The target is the diversity-generating retroelement protein Avd from Cyanophyceae.

Target sequence: MPITAELPIIQKTYDLIKWYVPILNRLPKHQRFQLGDRMVFGLYELLEGLILARYQRDKLPQLQRLNSKLDVLRYQTRLLLDFDLLSHQRYQYVGQLINGIGTELGGWIRQQKEKPSVRRQTTAARKSGKTPQLTPEF

Starting minibinder sequence: MTIEELIEELEILAFAIYFTSARLKFLAKNPNASPSEIEKLRRNLKIFIKMFNKVYKEFVKEIKKEEKQ

In silico complex, binder last:
């Protein structure tokens, strides 16, 4: 599989981590333990999940789970703004980065839904009462 | 891929290897850790290492091509 086909979203996520994690690690101690560390862990899980999706035959459940994690990140980022822990400028910038990743992820999800063999296999698995996403592998 | 792109990919995979290893270390200290969760992380780590090695071989090939200039 060409690495470059999936690399832009993986590179964007890595770039987000390089920018965001130092900011999160410098939050006040109480906010670090309750919010910052959760966000850092979520960012790492996002990157890991995107890399692993390259190896999964049925990528759709993983990609949809990652899309939900990205939404959680949006809410957590909003909380930082609301707590005056993130400037409006940084909030707008990180929003642009998150939206760029979201656009790429949405496109990848759409691509997987349009594959006949993946779509048929996923539907059959869900109808058998064993949905691959009832127990997230992460 | 350019040499710079290959270096970026190596760095990304190195982070994935590090974070998977760190999660395994954390679970080894947790008496409630699921053996199946640990095994999943071990498999993921193997995948990341395999990907790293493939990219590294490509990186070496590109370096040698530039040395012949």
């Amino acid at each position: 599989m060409p690495i470059t086909a999936e690399l832009p979203i993986i590179q964007k996520t890595y770039d987000l981590i390089k920018w965001y994690v130092p900011i999160l690690n410098r939050l006040p101690k109480h906010q670090r333990f309750q919010l910052g560390d959760r966000m850092v862990f979520g960012l790492y899980e996002l990157l890991e999940g995107l890399i692993l999706a390259r190896y999964q035959r049925d990528k759709l459940p993983q990609l949809q789970r990652l899309n939900s994690k990205l939404d959680v990140l949006r809410y957590q980022t909003r909380l930082l703004l609301d707590f005056d822990l993130l400037s409006h400028q940084r909030y707008q910038y990180v929003g642009q980065l998150i939206n760029g990743i979201g656009t790429e992820l949405g496109g990848w999800i759409r691509q997987q839904k349009e594959k006949p063999s993946v779509r048929r296999q996923t539907t059959a698995a869900r109808k058998s009462g064993k949905t691959p996403q009832l127990t997230p592998e992460f | 891929m350019t040499i710079e792109e290959l270096i970026e990919e190596l760095e990304i995979l190195a982070f994935a290897i590090y974070f998977t290893s760190a999660r395994l270390k954390f679970l080894a200290k947790n008496p409630n850790a699921s053996p199946s969760e640990i095994e999943k992380l071990r498999r993921n780590l193997k995948i990341f290492i395999k990907m790293f090695n493939k990219v590294y071989k490509e990186f070496v090939k590109e370096i040698k091509k530039e040395e012949k200039q």

All structures here are models, and the effects on binding are estimates drawn from them that no experiment has tested.

The first design introduces I12W/T20R into helix 1 of the starting binder, which serves as the template. The template has no reliable position on the target, so neither old residue has assignable contacts. Computed binding goes down. The variant cannot be placed reliably either, leaving no structural explanation.

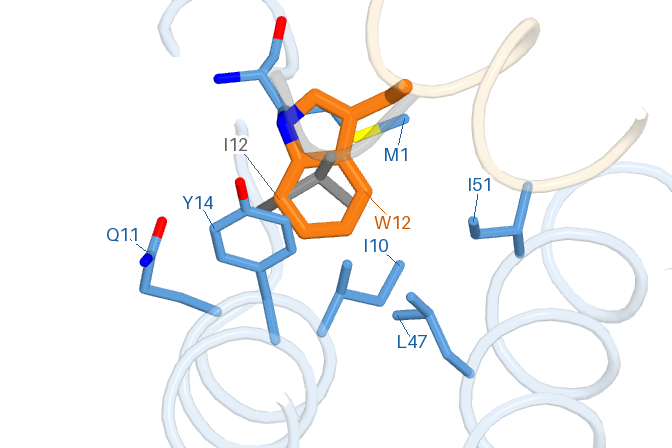
I12W near target I10, Y14 and I51, with the old side chain gray, the new one orange and target residues blue. The close-ups each come from a single predicted structure, whose polar contacts are dashed; the text follows the consensus of the predictions, so the two can differ.

F15W/A16S/F19Y/I47V changes three residues in helix 1 and one in helix 2, again with no established contacts. The result is a fall in computed binding. The mutations add bulk and polarity to helix 1, but the binding mode remains too uncertain to say whether that matters.

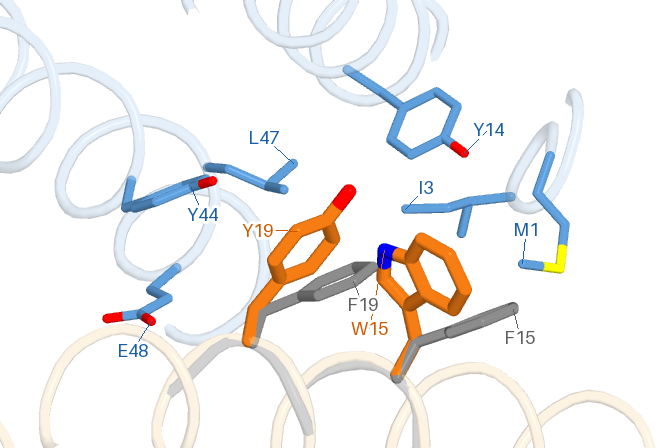
F15W and F19Y near target Y14, Y44 and L47, with the old binder laid onto the new pose.

M1E/E11Y/F19N/K40N alters the binder's first residue and both helices, at positions with no known partners. Computed binding stays about the same, and the starting sequence remains the template. With neither version convincingly docked, tolerance of F19N says little about what that position needs.

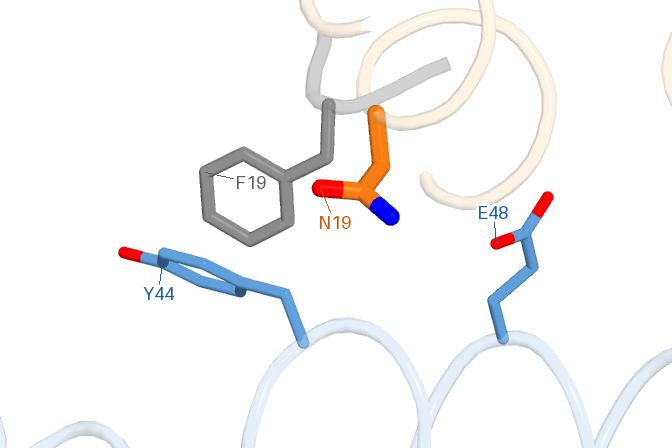
F19N beside target Y44 and E48.

Next, K40N/F48Y removes a charge and adds a hydroxyl in helix 2, where contacts are equally undefined. Computed binding drops. The model still finds no dependable placement, and the cause is unclear.

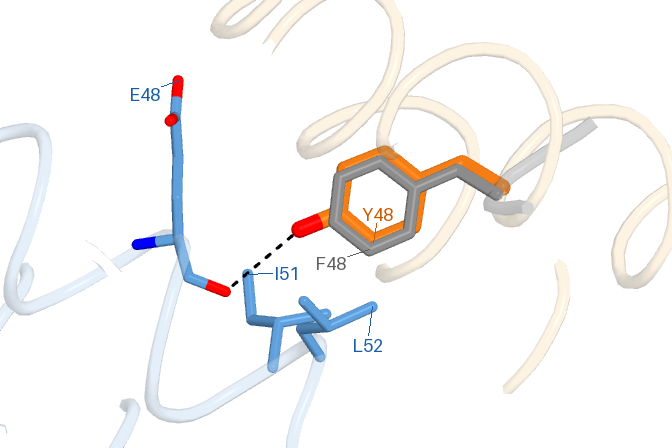
F48Y near target E48, I51 and L52, with the old binder laid onto the new pose.

M1E/E9W/I12V/A16E replaces the first residue and three in helix 1, none with an identifiable partner. Computed binding goes down, and the uncertain docking again offers no explanation.

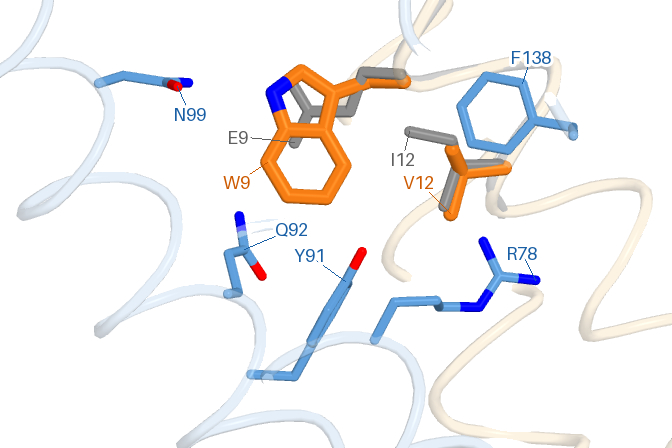
E9W and I12V with target R78, Y91 and Q92, the old binder laid onto the new pose.

E9D/I12L shortens an acidic side chain in helix 1 and moves the branch of a nearby aliphatic one. Neither old residue has defined contacts. Computed binding goes up sharply, and this design becomes the template.

The binder now has a well-defined place on the target. D9 forms a salt bridge with target R54, and both hydrogen-bonds to and rests against target Y55. L12 nestles among target I10, I51 and Y55. Leucine branches farther from the backbone than isoleucine and is more favorable in a helix, so it may fit this hydrophobic patch better while aspartate secures the polar edge. Since the mutations arrive together, neither can take sole credit.

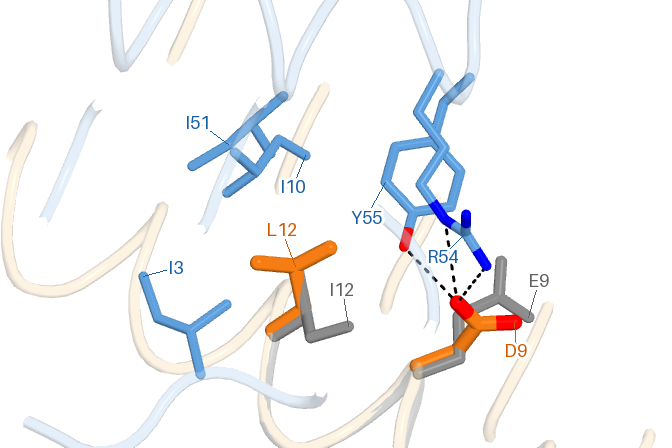
E9D and I12L among target I10, I51, R54 and Y55, with the old binder laid onto the new pose.

L12V/F19V/R23M/M51L changes the L12 just described and three other contact residues. In helix 1, F19 lies against target Y44, L47 and E48, while R23 touches Y44 and E48 and forms a salt bridge with the latter. In helix 2, M51 meets target Y55. Computed binding declines.

V12 reaches only target I51, and V19 only Y44. M23 lies along target F41, Y44 and E48 but cannot form the salt bridge, and L51 keeps Y55. Binder T20 gains a hydrogen bond to target E48, and binder F26 meets target D37 and F41, but these gains apparently cannot offset the smaller side chains and lost charge.

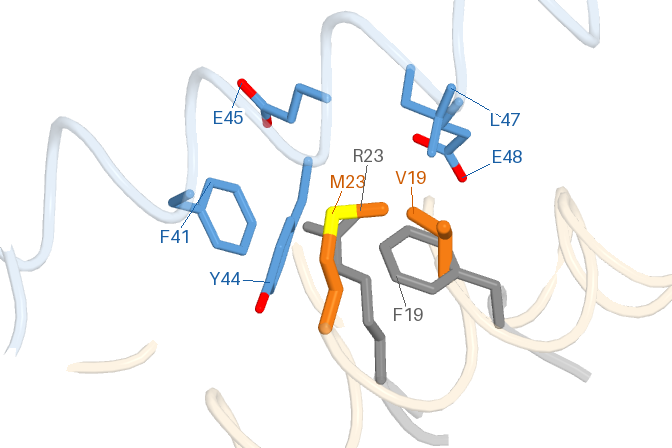
R23M and F19V beside target F41, Y44, L47 and E48.

In E8Q/F15Q/F19Y/E37N, the F19 ring gains a hydroxyl and three other residues become amides. Binder E8 touches target T4 and sits near the like-charged E6; F15 is surrounded by target M1, Y14, L47 and I51; and E37, in helix 2, touches target F41. Computed binding falls steeply, and the binder loses its defined position. Putting a polar amide into the largely nonpolar surroundings of F15 is a plausible cause, though the other mutations may contribute.

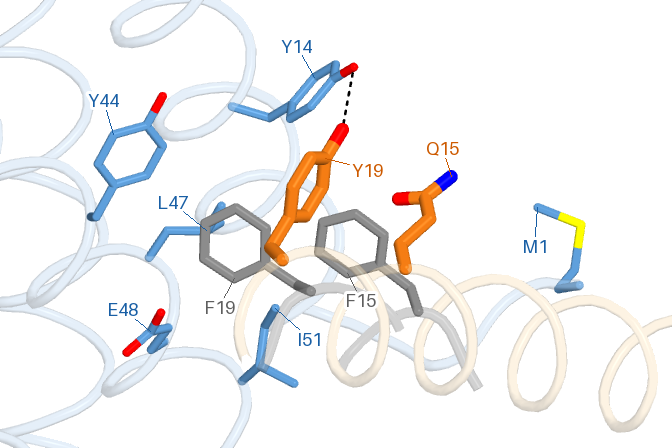
F15Q and F19Y near target Y14, Y44, L47 and I51.

L12S/F15Q/R23N/E37R replaces both residues facing the patch around target I51, the arginine paired with target E48, and the glutamate beside target F41. There is a large drop in computed binding.

S12 only grazes the target, and Q15 retains just target Y14. N23 touches target F41 and Y44 and hydrogen-bonds to the F41 backbone, but the salt bridge is gone. R37 still meets F41, while binder D9 loses its hydrogen bond to target Y55. Polar side chains probably leave the hydrophobic patch poorly covered.

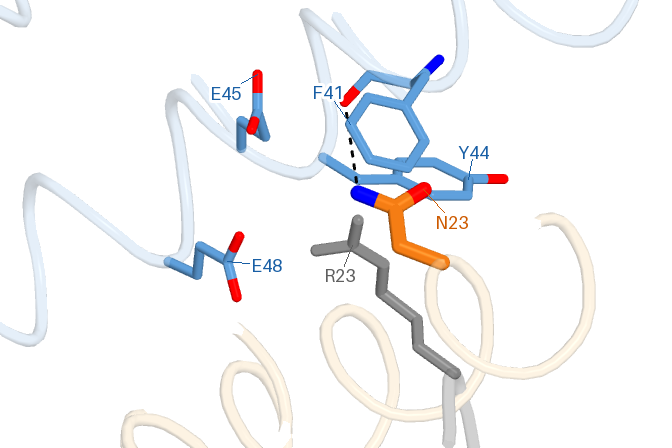
R23N near target F41, Y44, E45 and E48.

F19L/M51A exchanges the ring lying across target Y44, L47 and E48 for leucine, and trims the methionine beside target Y55. Computed binding goes down. A51 still touches Y55, but L19 keeps only Y44, just as valine did. Despite a new hydrogen bond from binder T20 to target E48, the result suggests that these aliphatic side chains lack the reach of phenylalanine at position 19. The smaller residue at 51 may also cost something.

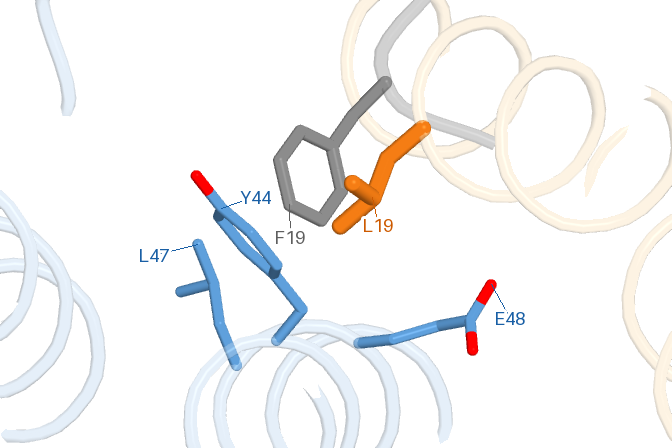
F19L beside target Y44, L47 and E48.

E8I/F48Y removes the binder charge near target T4 and E6 and adds a hydroxyl to the helix 2 ring that contacts target I51 and L52. Computed binding decreases greatly. I8 merely brushes target T4, E6 and L7, while Y48 keeps the old ring's partners. The contacts do not explain so large a loss, although burying the hydroxyl could be costly.

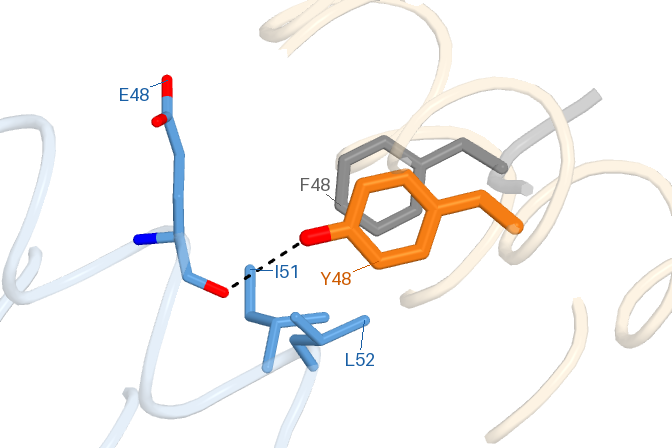
F48Y next to target E48, I51 and L52.

F15M/K40R/L41K/M51Y combines a change in the site formed by target M1, Y14, L47 and I51 with three in helix 2. There, K40 sits near the like-charged target K69, L41 skims target E48, and M51 contacts target Y55. Computed binding goes down substantially.

K41 gains salt bridges to target E45 and E48, R40 hardly reaches E45, and Y51 stays against Y55. However, M15 loses target M1 and I51, and target Y55 loses both its hydrogen bond with binder D9 and its contact with binder L12. New ion pairs apparently do not compensate for a loosened hydrophobic center.

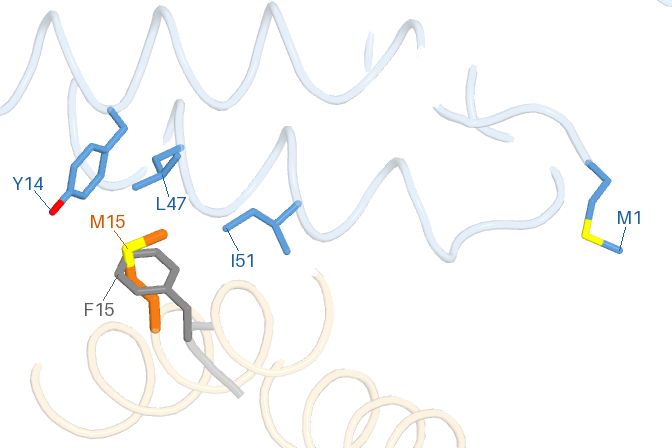
F15M among target M1, Y14, L47 and I51.

E8Y/L12V/F15R/I47P replaces the glutamate near target E6, the two residues flanking target I51, and binder I47, which touches target L52. Computed binding plunges, and no reliable complex emerges. Arginine would bring a charge into a nonpolar site, and proline, lacking a backbone NH, could disrupt helix 2. Either might be enough.

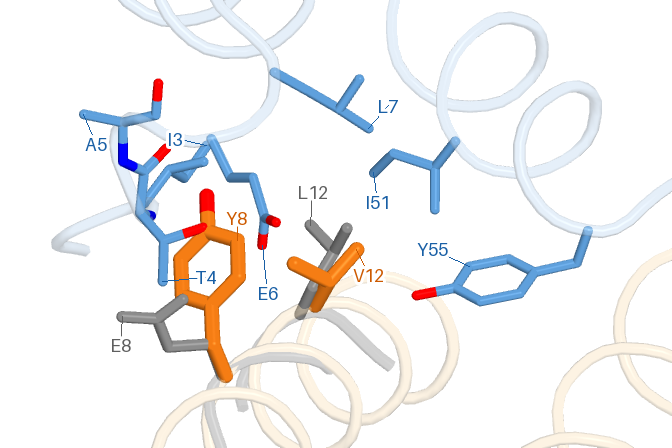
L12V and E8Y near target T4, E6, I51 and Y55, with the variant laid onto the template's pose.

L27F/N30D/P35K/E37T spans the turn between the binder's helices. L27 only just reaches target F41, E37 rests against it, and N30 in the loop and P35 early in helix 2 make no persistent target contact. Computed binding goes up, and all four mutations are carried into the new template.

F27 now sits firmly against target F41, T37 keeps that contact, and D30 and K35 remain without steady partners. Elsewhere, binder E11 meets target P2, T20 hydrogen-bonds to target E48, and R23 adds a salt bridge to target E45 while keeping the one to E48. Pairing two aromatic rings is a likely benefit, but its share cannot be separated from indirect effects of the other mutations.

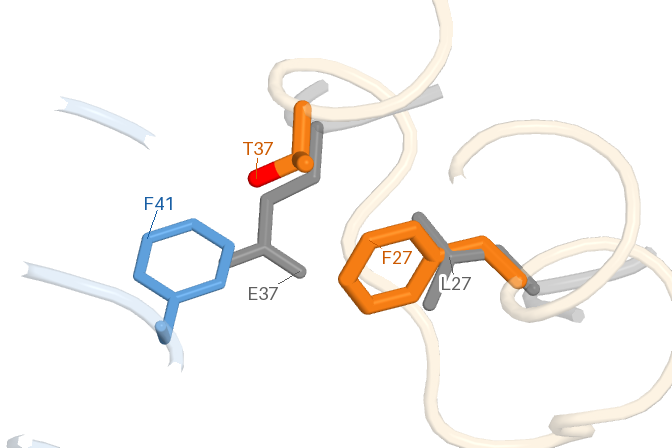
L27F and E37T beside target F41.

L12I/F15W restores the original isoleucine at the site bounded by target I10, I51 and Y55, and enlarges the ring that meets target M1, Y14, L47 and I51. Computed binding drops sharply. I12 makes only glancing contacts, W15 loses M1, and the hydrogen bond from binder T20 to target E48 disappears. Both replacements are hydrophobic, which suggests that this region discriminates by shape as well.

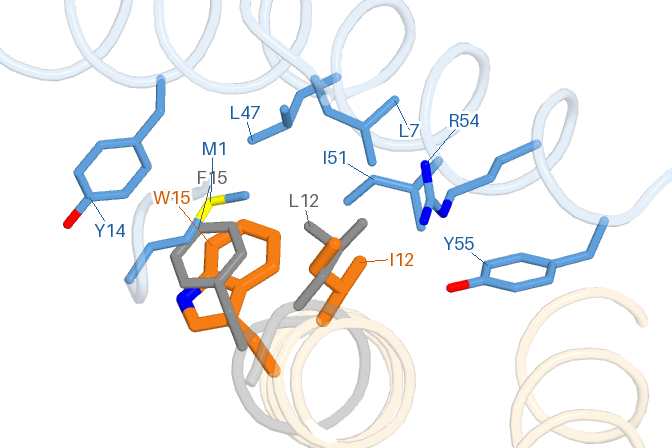
L12I and F15W near target Y14, L47, I51 and Y55.

A16M/R23A/L41Q/M51I changes two residues in each helix. A16 sits against target I51, R23 touches target Y44 and pairs with E45 and E48, L41 grazes target E48, and M51 contacts target Y55 and F138. A steep decline in computed binding follows, and the binder can no longer be placed with confidence. Alanine cannot replace the arginine's salt bridges, and methionine may be too large for the space at position 16.

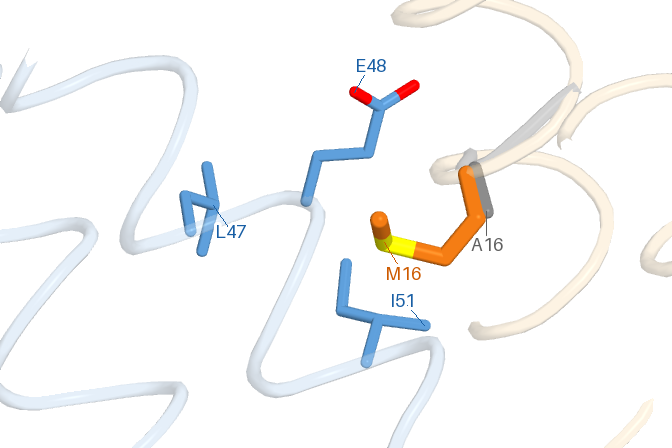
A16M near target L47, E48 and I51, with the variant laid onto the template's pose.

In E11R/F27M/N44Q/F48K, the old residues are E11 against target P2, F27 against target F41, N44 lightly touching target E48 and L52, and F48 across target E48, I51 and L52. Computed binding goes far down, with no trustworthy docking. The likely costs are the loss of aromatic packing in both helices and a lysine facing the target's I51 and L52.

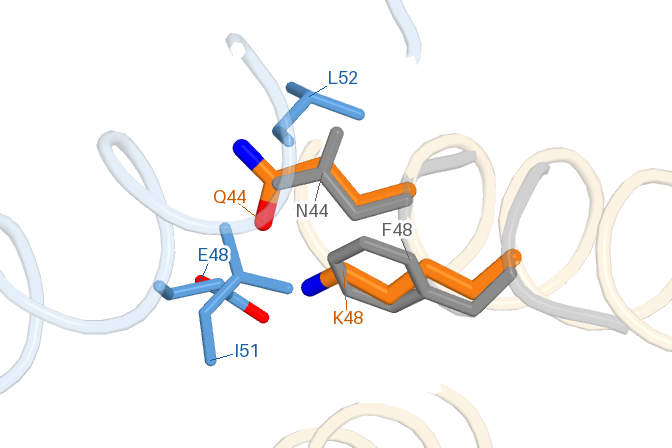
F48K and N44Q near target E48, I51 and L52, with the variant laid onto the template's pose.

E11D/L12Y/F15Y/T20S stays within helix 1, altering the contact with target P2, the pair flanking target I51, and the threonine hydrogen-bonded to target E48. Computed binding falls heavily, and the binding mode becomes uncertain. Serine keeps a hydroxyl, so suspicion falls more on the tyrosines, which add bulk and polarity to the hydrophobic patch.

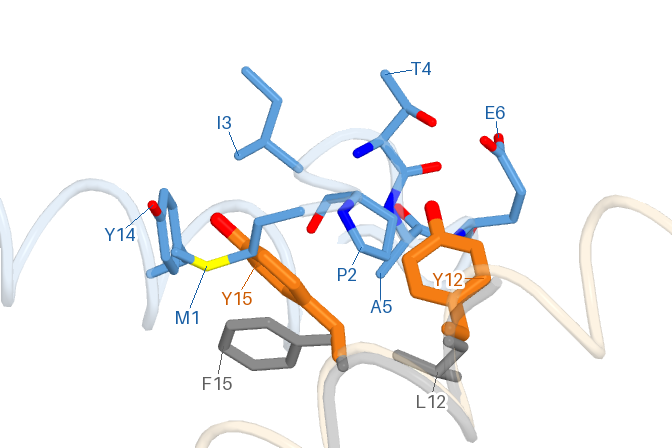
L12Y and F15Y near target M1, P2, E6 and Y14, with the variant laid onto the template's pose.

F15V/A16Y/K40H/N44L shrinks the residue among target M1, Y14, L47 and I51 and enlarges its neighbor against I51. It also replaces K40, which in this template forms a salt bridge with target E45, and N44, which brushes target E48 and L52. Computed binding goes down markedly, and no stable placement is found. Valine probably underfills one site while tyrosine crowds the next, and mostly neutral histidine is a poor substitute in an ion pair.

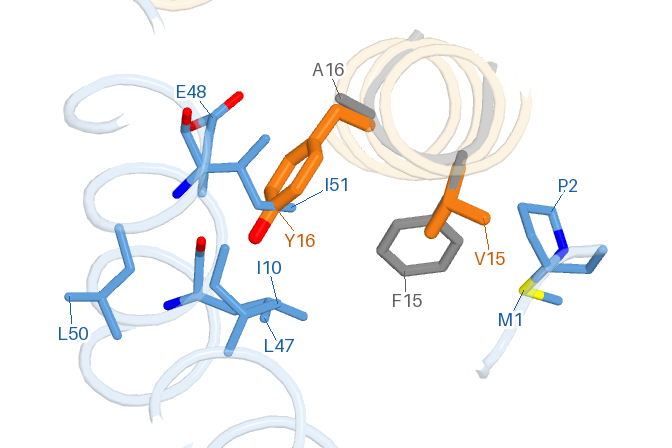
F15V and A16Y near target I10, L47 and I51, with the variant laid onto the template's pose.

The best design overall carries E9D/I12L/L27F/N30D/P35K/E37T. Its modeled interface is well defined, and its computed binding is far above that of the start.

Final sequence: MTIEELIEDLELLAFAIYFTSARLKFFAKDPNASKSTIEKLRRNLKIFIKMFNKVYKEFVKEIKKEEKQ

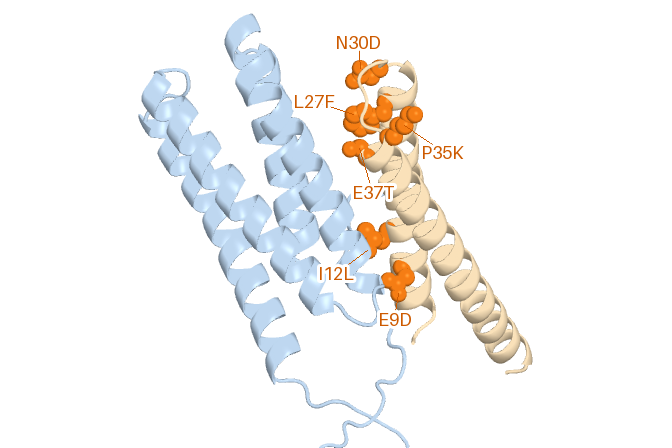
The final complex, with the target pale blue, the binder pale orange and side chains that differ from the start as orange spheres.

Against this target, the predictions favor close hydrophobic coverage of I10, Y14, L47, I51, L52 and Y55. Binder helix 1 supplies leucine at 12, phenylalanine at 15 and 19, and a small alanine at 16. Helix 2 adds I47, F48 and M51, and near the turn F27 meets target F41. Around these contacts, the models favor complementary polar groups: aspartate at binder position 9 for target R54 and Y55, threonine at 20 for target E48, arginine at 23 for target E45 and E48, and lysine at 40 for target E45.

The predictions argue against polar, charged or differently shaped residues at binder positions 12 and 15, smaller side chains at 19, bulk at 16, loss of the charge at 23, tyrosine or lysine at 48, and proline within helix 2. Every mutation was tested alongside others, so these preferences are inferred from combinations, with the most repeated support at positions 12 and 15.